Engineer: The target is the DUF4388 domain-containing protein from Dictyoglomus, possibly just one domain of it: MFLEGKLEALDFITLISFLTYSNKTGILEISINHNEGLIFIYNGEVYNVYYNKRWGKDALFEIVLYEYIDFCFIEGNYKVERKIWDRSEKIILELLKDYDERKALELCSVNV

The starting nanobody, numbered sequentially along its chain, is: EVQLVESGGGLVQAGGSLRLSCVASGIILDGNINAWYRQPPGNERDWVATIKDDVTVYADSVKGRFTVSRDNAKNTLYLQMNSLEPEDTATYYCWDLRNKIWGQGTLVTVSS

Predicted complex (target, then binder):
């Protein structure tokens, strides 16, 4: 399967949730302005992420700080070192919580 | 006019080696996610390898036999293919994620 698009951060988190719930295996390649990253998914589990010369869970949280993310999902069986040991449902809840907290702060700052 | 042009394909016996090249014009590859894909006769396009900065990842079927690299001074992506098998017979395509562009492909035929 080959799927591509551009998504606002909340919709991108929803895409990750769909890929995990559907037990997909593949690479989710992403592009943000001038930088690109890789999200590795095996049998519905996000098990490593590379972005901005960093690996692991922190790289994933950095990606979703951006308003829009270009992506390409490529189905296939890939092998890289596992660096994320949390269950994907927990990671998704943390991503959503982080997104909600950031949006609440933006509303409180009222600075546009 | 943005182009990716593959070369280096041909006929080779099983166990042999080939090196594919993909020359980019109109875009700069440095910093981008680039990938090799292949399309076996009568089948869908399959992912082979991806490179971003110093990170390389490979499909299980080619890991240990294929090496992706990039020469930024020559604006060229490479695929070194060793220990070739008949199952590696396919048209090989290069891909640039940032510009969402494919090359025209180069045919690799591996005979037993």
């Amino acid at each position: 399967m080959f799927l591509e698009g551009k998504l606002e951060a909340l919709d991108f988190i929803t895409l990750i949730s769909f890929l995990t719930y559907s037990n997909k295996t593949g690479i989710l390649e992403i592009s943000i302005n001038h930088n690109e990253g890789l999200i590795f998914i095996y049998n519905g589990e996000v098990y490593n992420v590379y972005y901005n010369k960093r690996w692991g869970k922190d790289a994933l949280f950095e990606i979703v700080l951006y308003e829009y993310i270009d992506f390409c999902f490529i189905e296939g069986n890939y092998k890289v070192e596992r660096k994320i040991w949390d269950r994907s449902e927990k990671i998704i809840l943390e991503l959503l919580k982080d997104y909600d907290e950031r949006k609440a702060l933006e509303l409180c700052s009222v600075n546009v | 006019e943005v182009q990716l042009v593959e070369s280096g394909g041909g006929l080779v016996q099983a166990g042999g080696s080939l090196r594919l090249s993909c020359v980019a014009s109109g875009i700069i590859l440095d910093g981008n996610i680039n990938a090799w894909y292949r399309q076996p006769p009568g089948n869908e396009r399959d992912w082979v390898a991806t490179i971003k900065d110093d990170v390389t990842v490979y499909a299980d079927s080619v890991k240990g036999r294929f090496t992706v690299s990039r020469d930024n001074a020559k604006n060229t992506l490479y695929l070194q293919m060793n220990s070739l098998e008949p199952e590696d017979t396919a048209t090989y395509y290069c891909w640039d994620l940032r510009n969402k562009i494919w090359g025209q492909g180069t045919l690799v035929t591996v005979s037993s």

Analyst: Every structure and binding outcome here comes from prediction, and none from measurement.

Engineer: Suppose K100→R is introduced into the binder's CDR3. What happens to its binding?

Analyst: Probably little change at all. Arginine keeps the positive charge, and neither version settles into a reliable pose, so there are no contacts to compare. The starting design remains the running best.

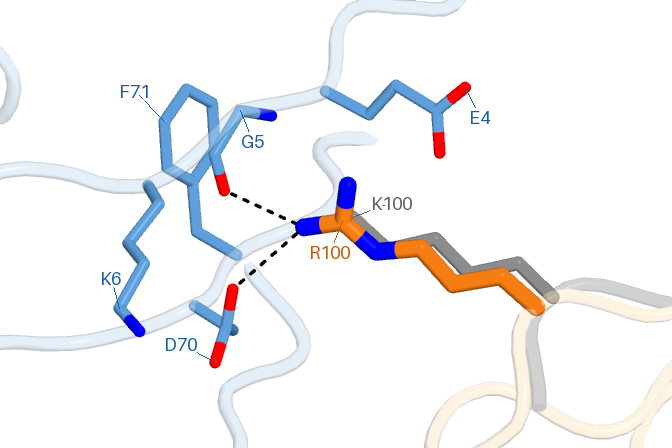
K100→R near target E4, K6 and D70, with the old side chain gray, the new one orange and the target's residues blue. Each close-up shows one of several predicted models, with close polar atoms joined by dashes; the text counts only contacts that most of the models share.

Engineer: Does L97→F, also in CDR3, make this a weaker binder?

Analyst: Not weaker; far stronger, by prediction. The binder now takes a defined pose, with F97 lying against target E29, I30, S31, E36, F71 and C72. A broad, flat ring plausibly suits this stretch of strand surface. This candidate becomes the running best.

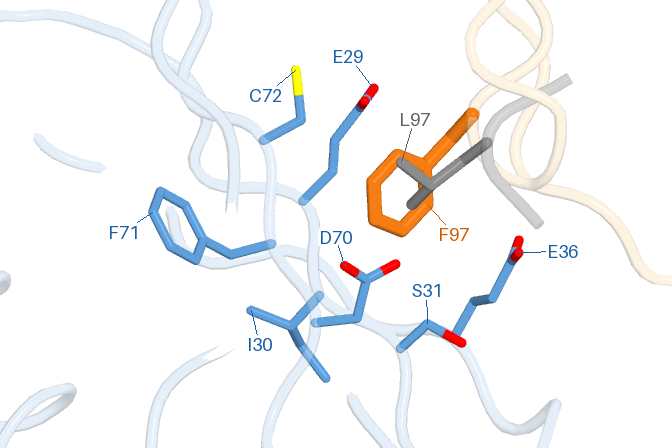
L97→F with target E29, I30, S31, E36, D70, F71 and C72.

Engineer: Compared with the running best, does G31→L + K52→L improve binding?

Analyst: Yes, predicted binding improves greatly. In CDR1, position 31 only grazes the target with either residue. In CDR2, K52 rests against target E36 and Y50, and L52 adds G37 and L38 to those. Binder D53 also gains packing with target Y50, while F97 loses E36.

A nonpolar leucine may fit beside target L38 and Y50 better than a charged lysine, but the replacements arrive together, so neither can take the credit alone. Both are carried forward.

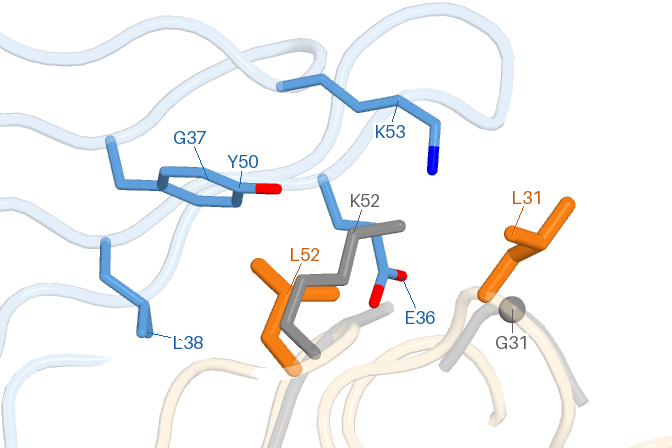
G31→L + K52→L with target E36, G37, L38, Y50 and K53.

Engineer: Is D53→N in CDR2 better, worse or the same?

Analyst: Worse, in the prediction. Binder D53 packs against and hydrogen-bonds to target Y50, and forms a salt bridge with target K53. The neutral asparagine keeps no stable contact, and binder V57 loses target I27 and Y78. The likely cost is giving up those interactions with nothing in their place at 53. D53 stays.

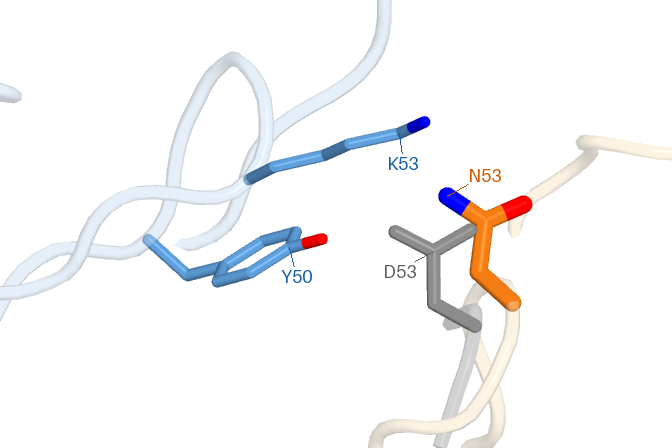
D53→N with target Y50 and K53.

Engineer: Suppose the replacement is D53→T. What happens then?

Analyst: Binding would likely improve by a wide margin. The pose shifts, and T53 trades the aspartate's partners for hydrogen bonds to target E36, one involving backbone. Binder N32 gains a backbone hydrogen bond to E36 too, and framework R45 bonds to the backbone of target E75 and N77.

The salt bridge therefore seems dispensable when another network replaces it, and a hydroxyl can donate to glutamate where aspartate would repel it. This is the new running best.

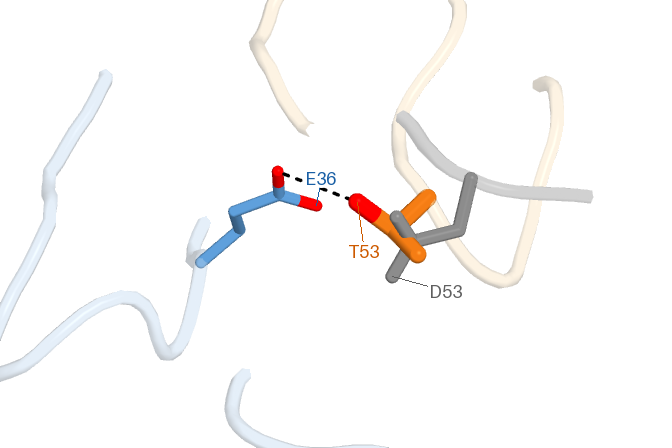
D53→T with target E36, the old binder laid onto the new pose.

Engineer: Does V57→D in CDR2 weaken the binder?

Analyst: Yes, it is predicted to be much weaker. V57 sits against target W55, whereas the aspartate version has no dependable pose at all. Pressing a charge against a tryptophan probably costs hydration and offers little in return. V57 is kept.

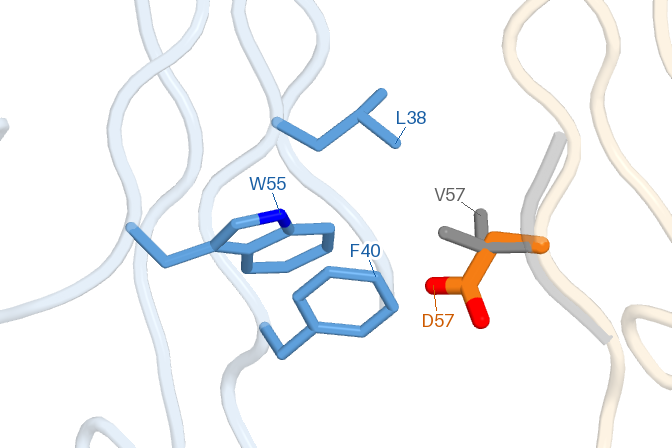
V57→D near target L38, F40 and W55, the variant laid onto the earlier design's pose.

Engineer: Against the running best, does the reversion F97→L improve binding?

Analyst: No, computed binding declines sharply. F97 covers target E29, I30, S31, D70, F71 and C72, while leucine reaches only E29 and C72. Binder K100 gains a salt bridge with target E4, but the hydrogen bonds from binder N32 to E36 and R45 to E75 disappear. The damage may thus extend beyond the local packing. F97 stays.

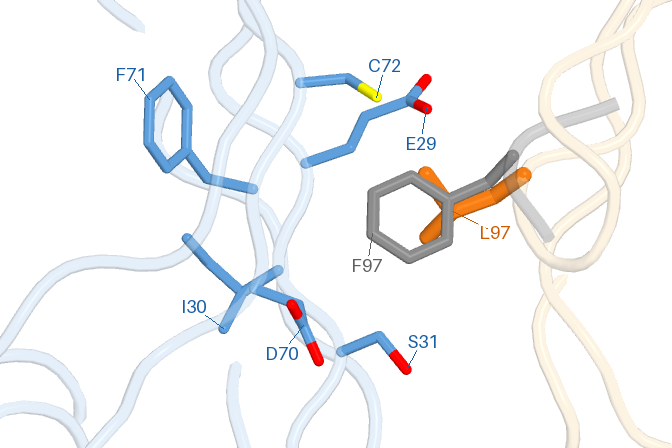
F97→L with target E29, I30, S31, D70, F71 and C72.

Engineer: Is T50→W in CDR2 better, worse or the same?

Analyst: Far worse, as modelled. Binder T50 touches only target L38. Tryptophan adds I27, F40 and Y78, plus a hydrogen bond to E29. However, binder R45 loses its bonds to target E75 and N77, and binder W47 loses I27. The large ring appears to win its contacts by displacing the framework, so threonine is retained.

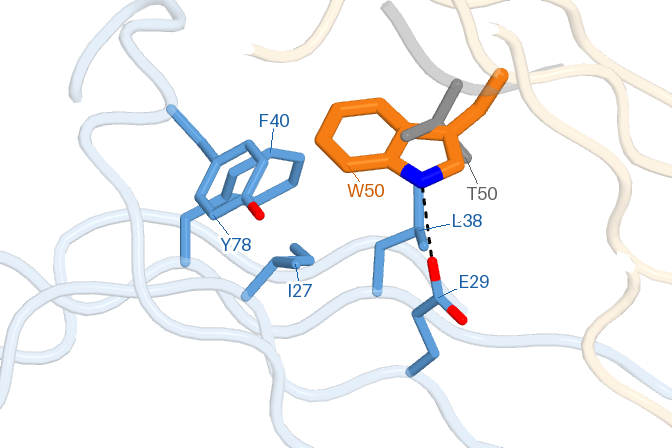
T50→W with target I27, E29, L38, F40 and Y78.

Engineer: Suppose L31→F goes into CDR1. What does binding do?

Analyst: It probably changes very little. Both side chains merely brush target E36, so the ring has little surface to work with. The running best keeps L31.

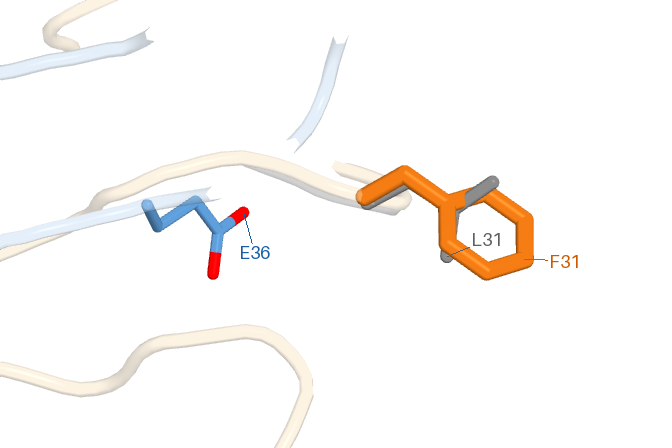
L31→F beside target E36.

Engineer: Does L31→P make it a weaker binder?

Analyst: Not weaker, just about equivalent in the prediction. Proline makes the same glancing contact with target E36. Its constrained backbone seems tolerated, which suggests that this position asks little of its residue. L31 remains.

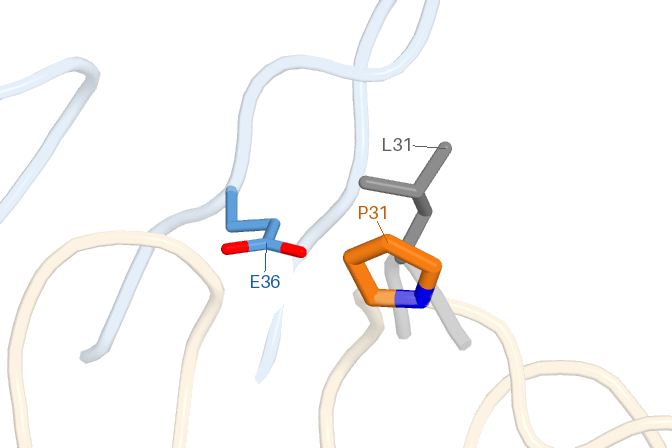
L31→P beside target E36.

Engineer: Compared with the running best, does L52→Y improve binding?

Analyst: No, predicted binding falls steeply. Binder L52 nestles against target E36, L38 and Y50. Tyrosine hydrogen-bonds to target N35 and the E36 backbone but gives up L38, and binder N32 and T53 lose their backbone hydrogen bonds to E36. The R45 bond to target E75 goes as well. The longer side chain probably disturbs the fit of its neighbours, and L52 stays.

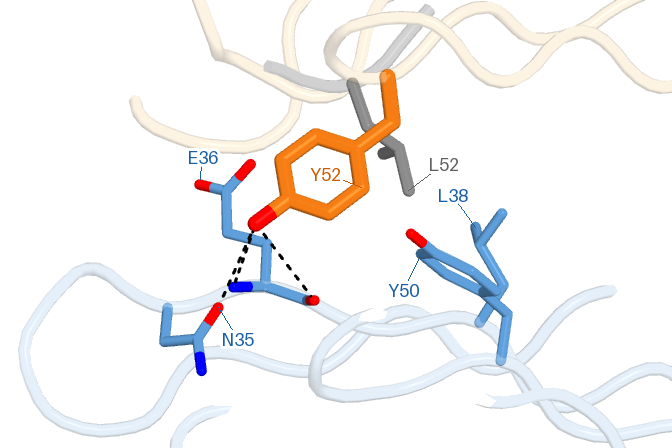
L52→Y with target N35, E36, L38 and Y50.

Engineer: Is F97→V better, worse or the same?

Analyst: Much worse, by prediction. Of the ring's target partners, valine keeps only E29. Binder Y37 gains a hydrogen bond to that residue, but the links from binder N32 to E36 and R45 to E75 are lost, as with leucine. These aliphatic side chains seem unable to support the wider arrangement. F97 is kept.

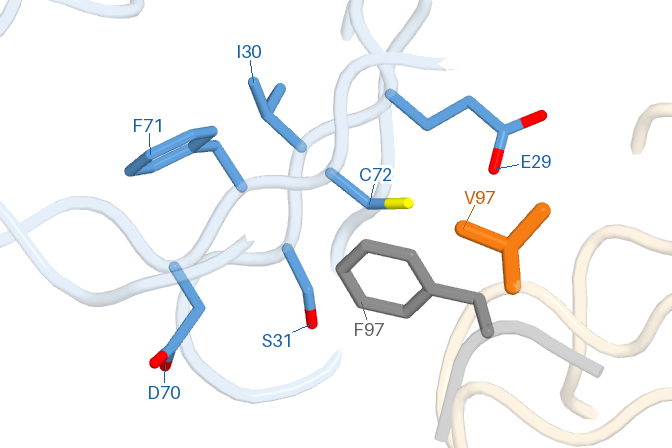
F97→V with target E29, I30, S31, D70, F71 and C72.

Engineer: Suppose Y58→F is introduced in CDR2. What happens?

Analyst: Likely next to nothing. Y58 only skims target V80, and phenylalanine makes no lasting contact. The hydroxyl appears to matter little at this edge of the interface. The running best is unchanged.

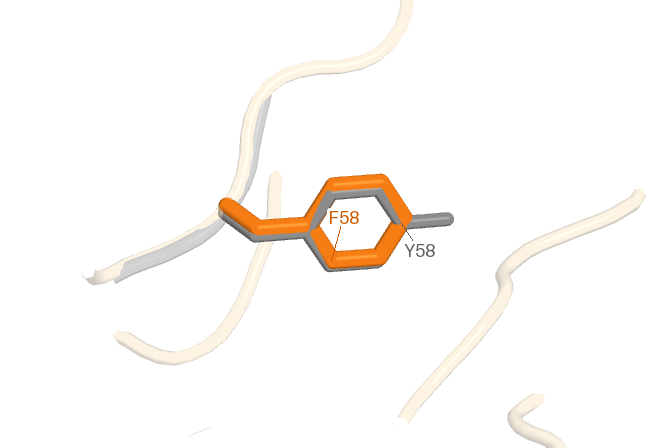
Y58→F, with no target residue close enough to be drawn.

Engineer: Does F97→Q weaken the binder?

Analyst: No, it is predicted to be roughly equivalent. Glutamine touches only target E29, just as valine does, so the local contacts don't explain the result. The hydrogen bonds lost with leucine and valine appear to survive here, which may matter more than how much surface position 97 covers. With no clear gain, F97 stays.

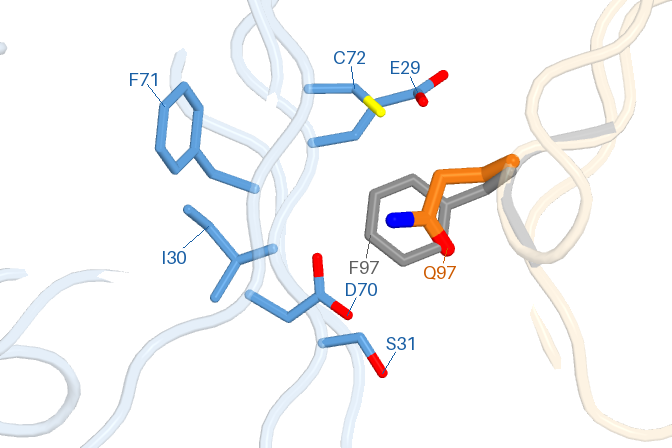
F97→Q with target E29, I30, S31, D70, F71 and C72.

Engineer: Against the running best, does L52→I improve binding?

Analyst: No, modelled binding declines. Isoleucine meets the same target residues, E36, L38 and Y50, yet binder N32 and T53 lose their hydrogen bonds to E36. Branching closer to the backbone may nudge the loop out of place, so shape seems to count as well as hydrophobicity. L52 is retained.

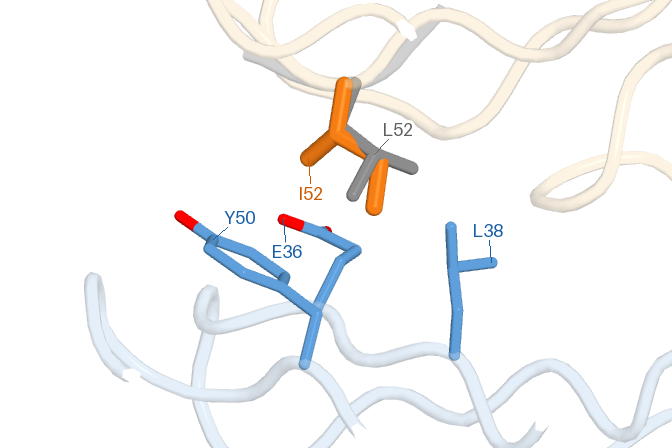
L52→I with target E36, L38 and Y50.

Engineer: Is F97→L + K100→P better, worse or the same?

Analyst: Far worse, in the prediction. Leucine again reaches only target E29 and C72. Binder K100 lies against target E4 and C72 and forms a salt bridge with D70, whereas proline touches F2 and E4 and has no charge to offer. F97→L is already very costly alone, so proline's own effect is unclear, beyond failing to rescue it. Neither is carried forward.

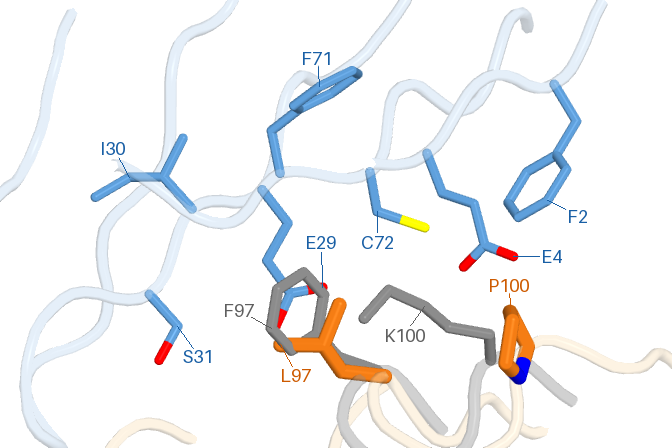
F97→L + K100→P with target F2, E4, E29, I30, S31, F71 and C72.

Engineer: Which design comes out best overall?

Analyst: The one carrying G31→L + K52→L + D53→T + L97→F. It has a confidently modelled interface and is predicted to bind far better than the starting design.

Its sequence is: EVQLVESGGGLVQAGGSLRLSCVASGIILDLNINAWYRQPPGNERDWVATILTDVTVYADSVKGRFTVSRDNAKNTLYLQMNSLEPEDTATYYCWDFRNKIWGQGTLVTVSS

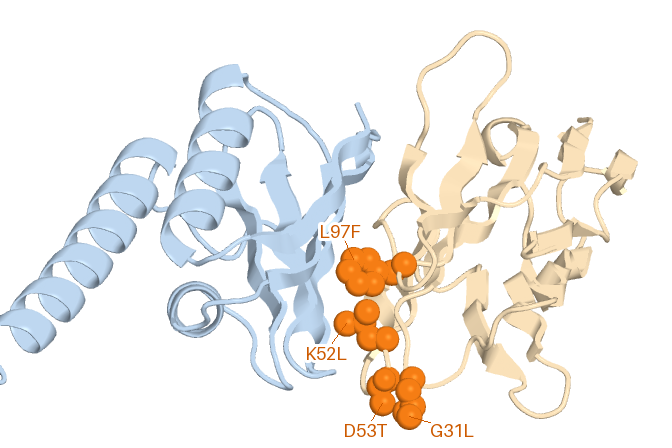
The whole final complex, with the target pale blue, the binder pale orange and the side chains that differ from the start as orange spheres.

Engineer: What does this target want from a binder?

Analyst: The predictions favor hydrogen bonds to target E36 with well-fitted packing around them. In the binder, that means threonine at 53 working alongside N32, leucine at 52 against target L38 and Y50, a small residue at 50, and nonpolar valine at 57 against target W55. At 97 they favor phenylalanine across the strands around target E29 and C72, though glutamine does about as well.

The modelled interface also rests on binder W47 against target I27, F40, Y78 and V80, R45 along the backbone of E75 and N77, and W95 against F2, C72 and I74, although no replacement tests these. Binder K100 pairs with target D70, with uncertain benefit, while binder positions 31 and 58 tolerate the replacements tried.

The predictions argue against tryptophan at binder position 50, tyrosine or isoleucine at 52, asparagine at 53, aspartate at 57, and leucine or valine at 97. Above all, they disfavor extra local contacts that come at the expense of the hydrogen bonds to target E36 and the backbone around E75.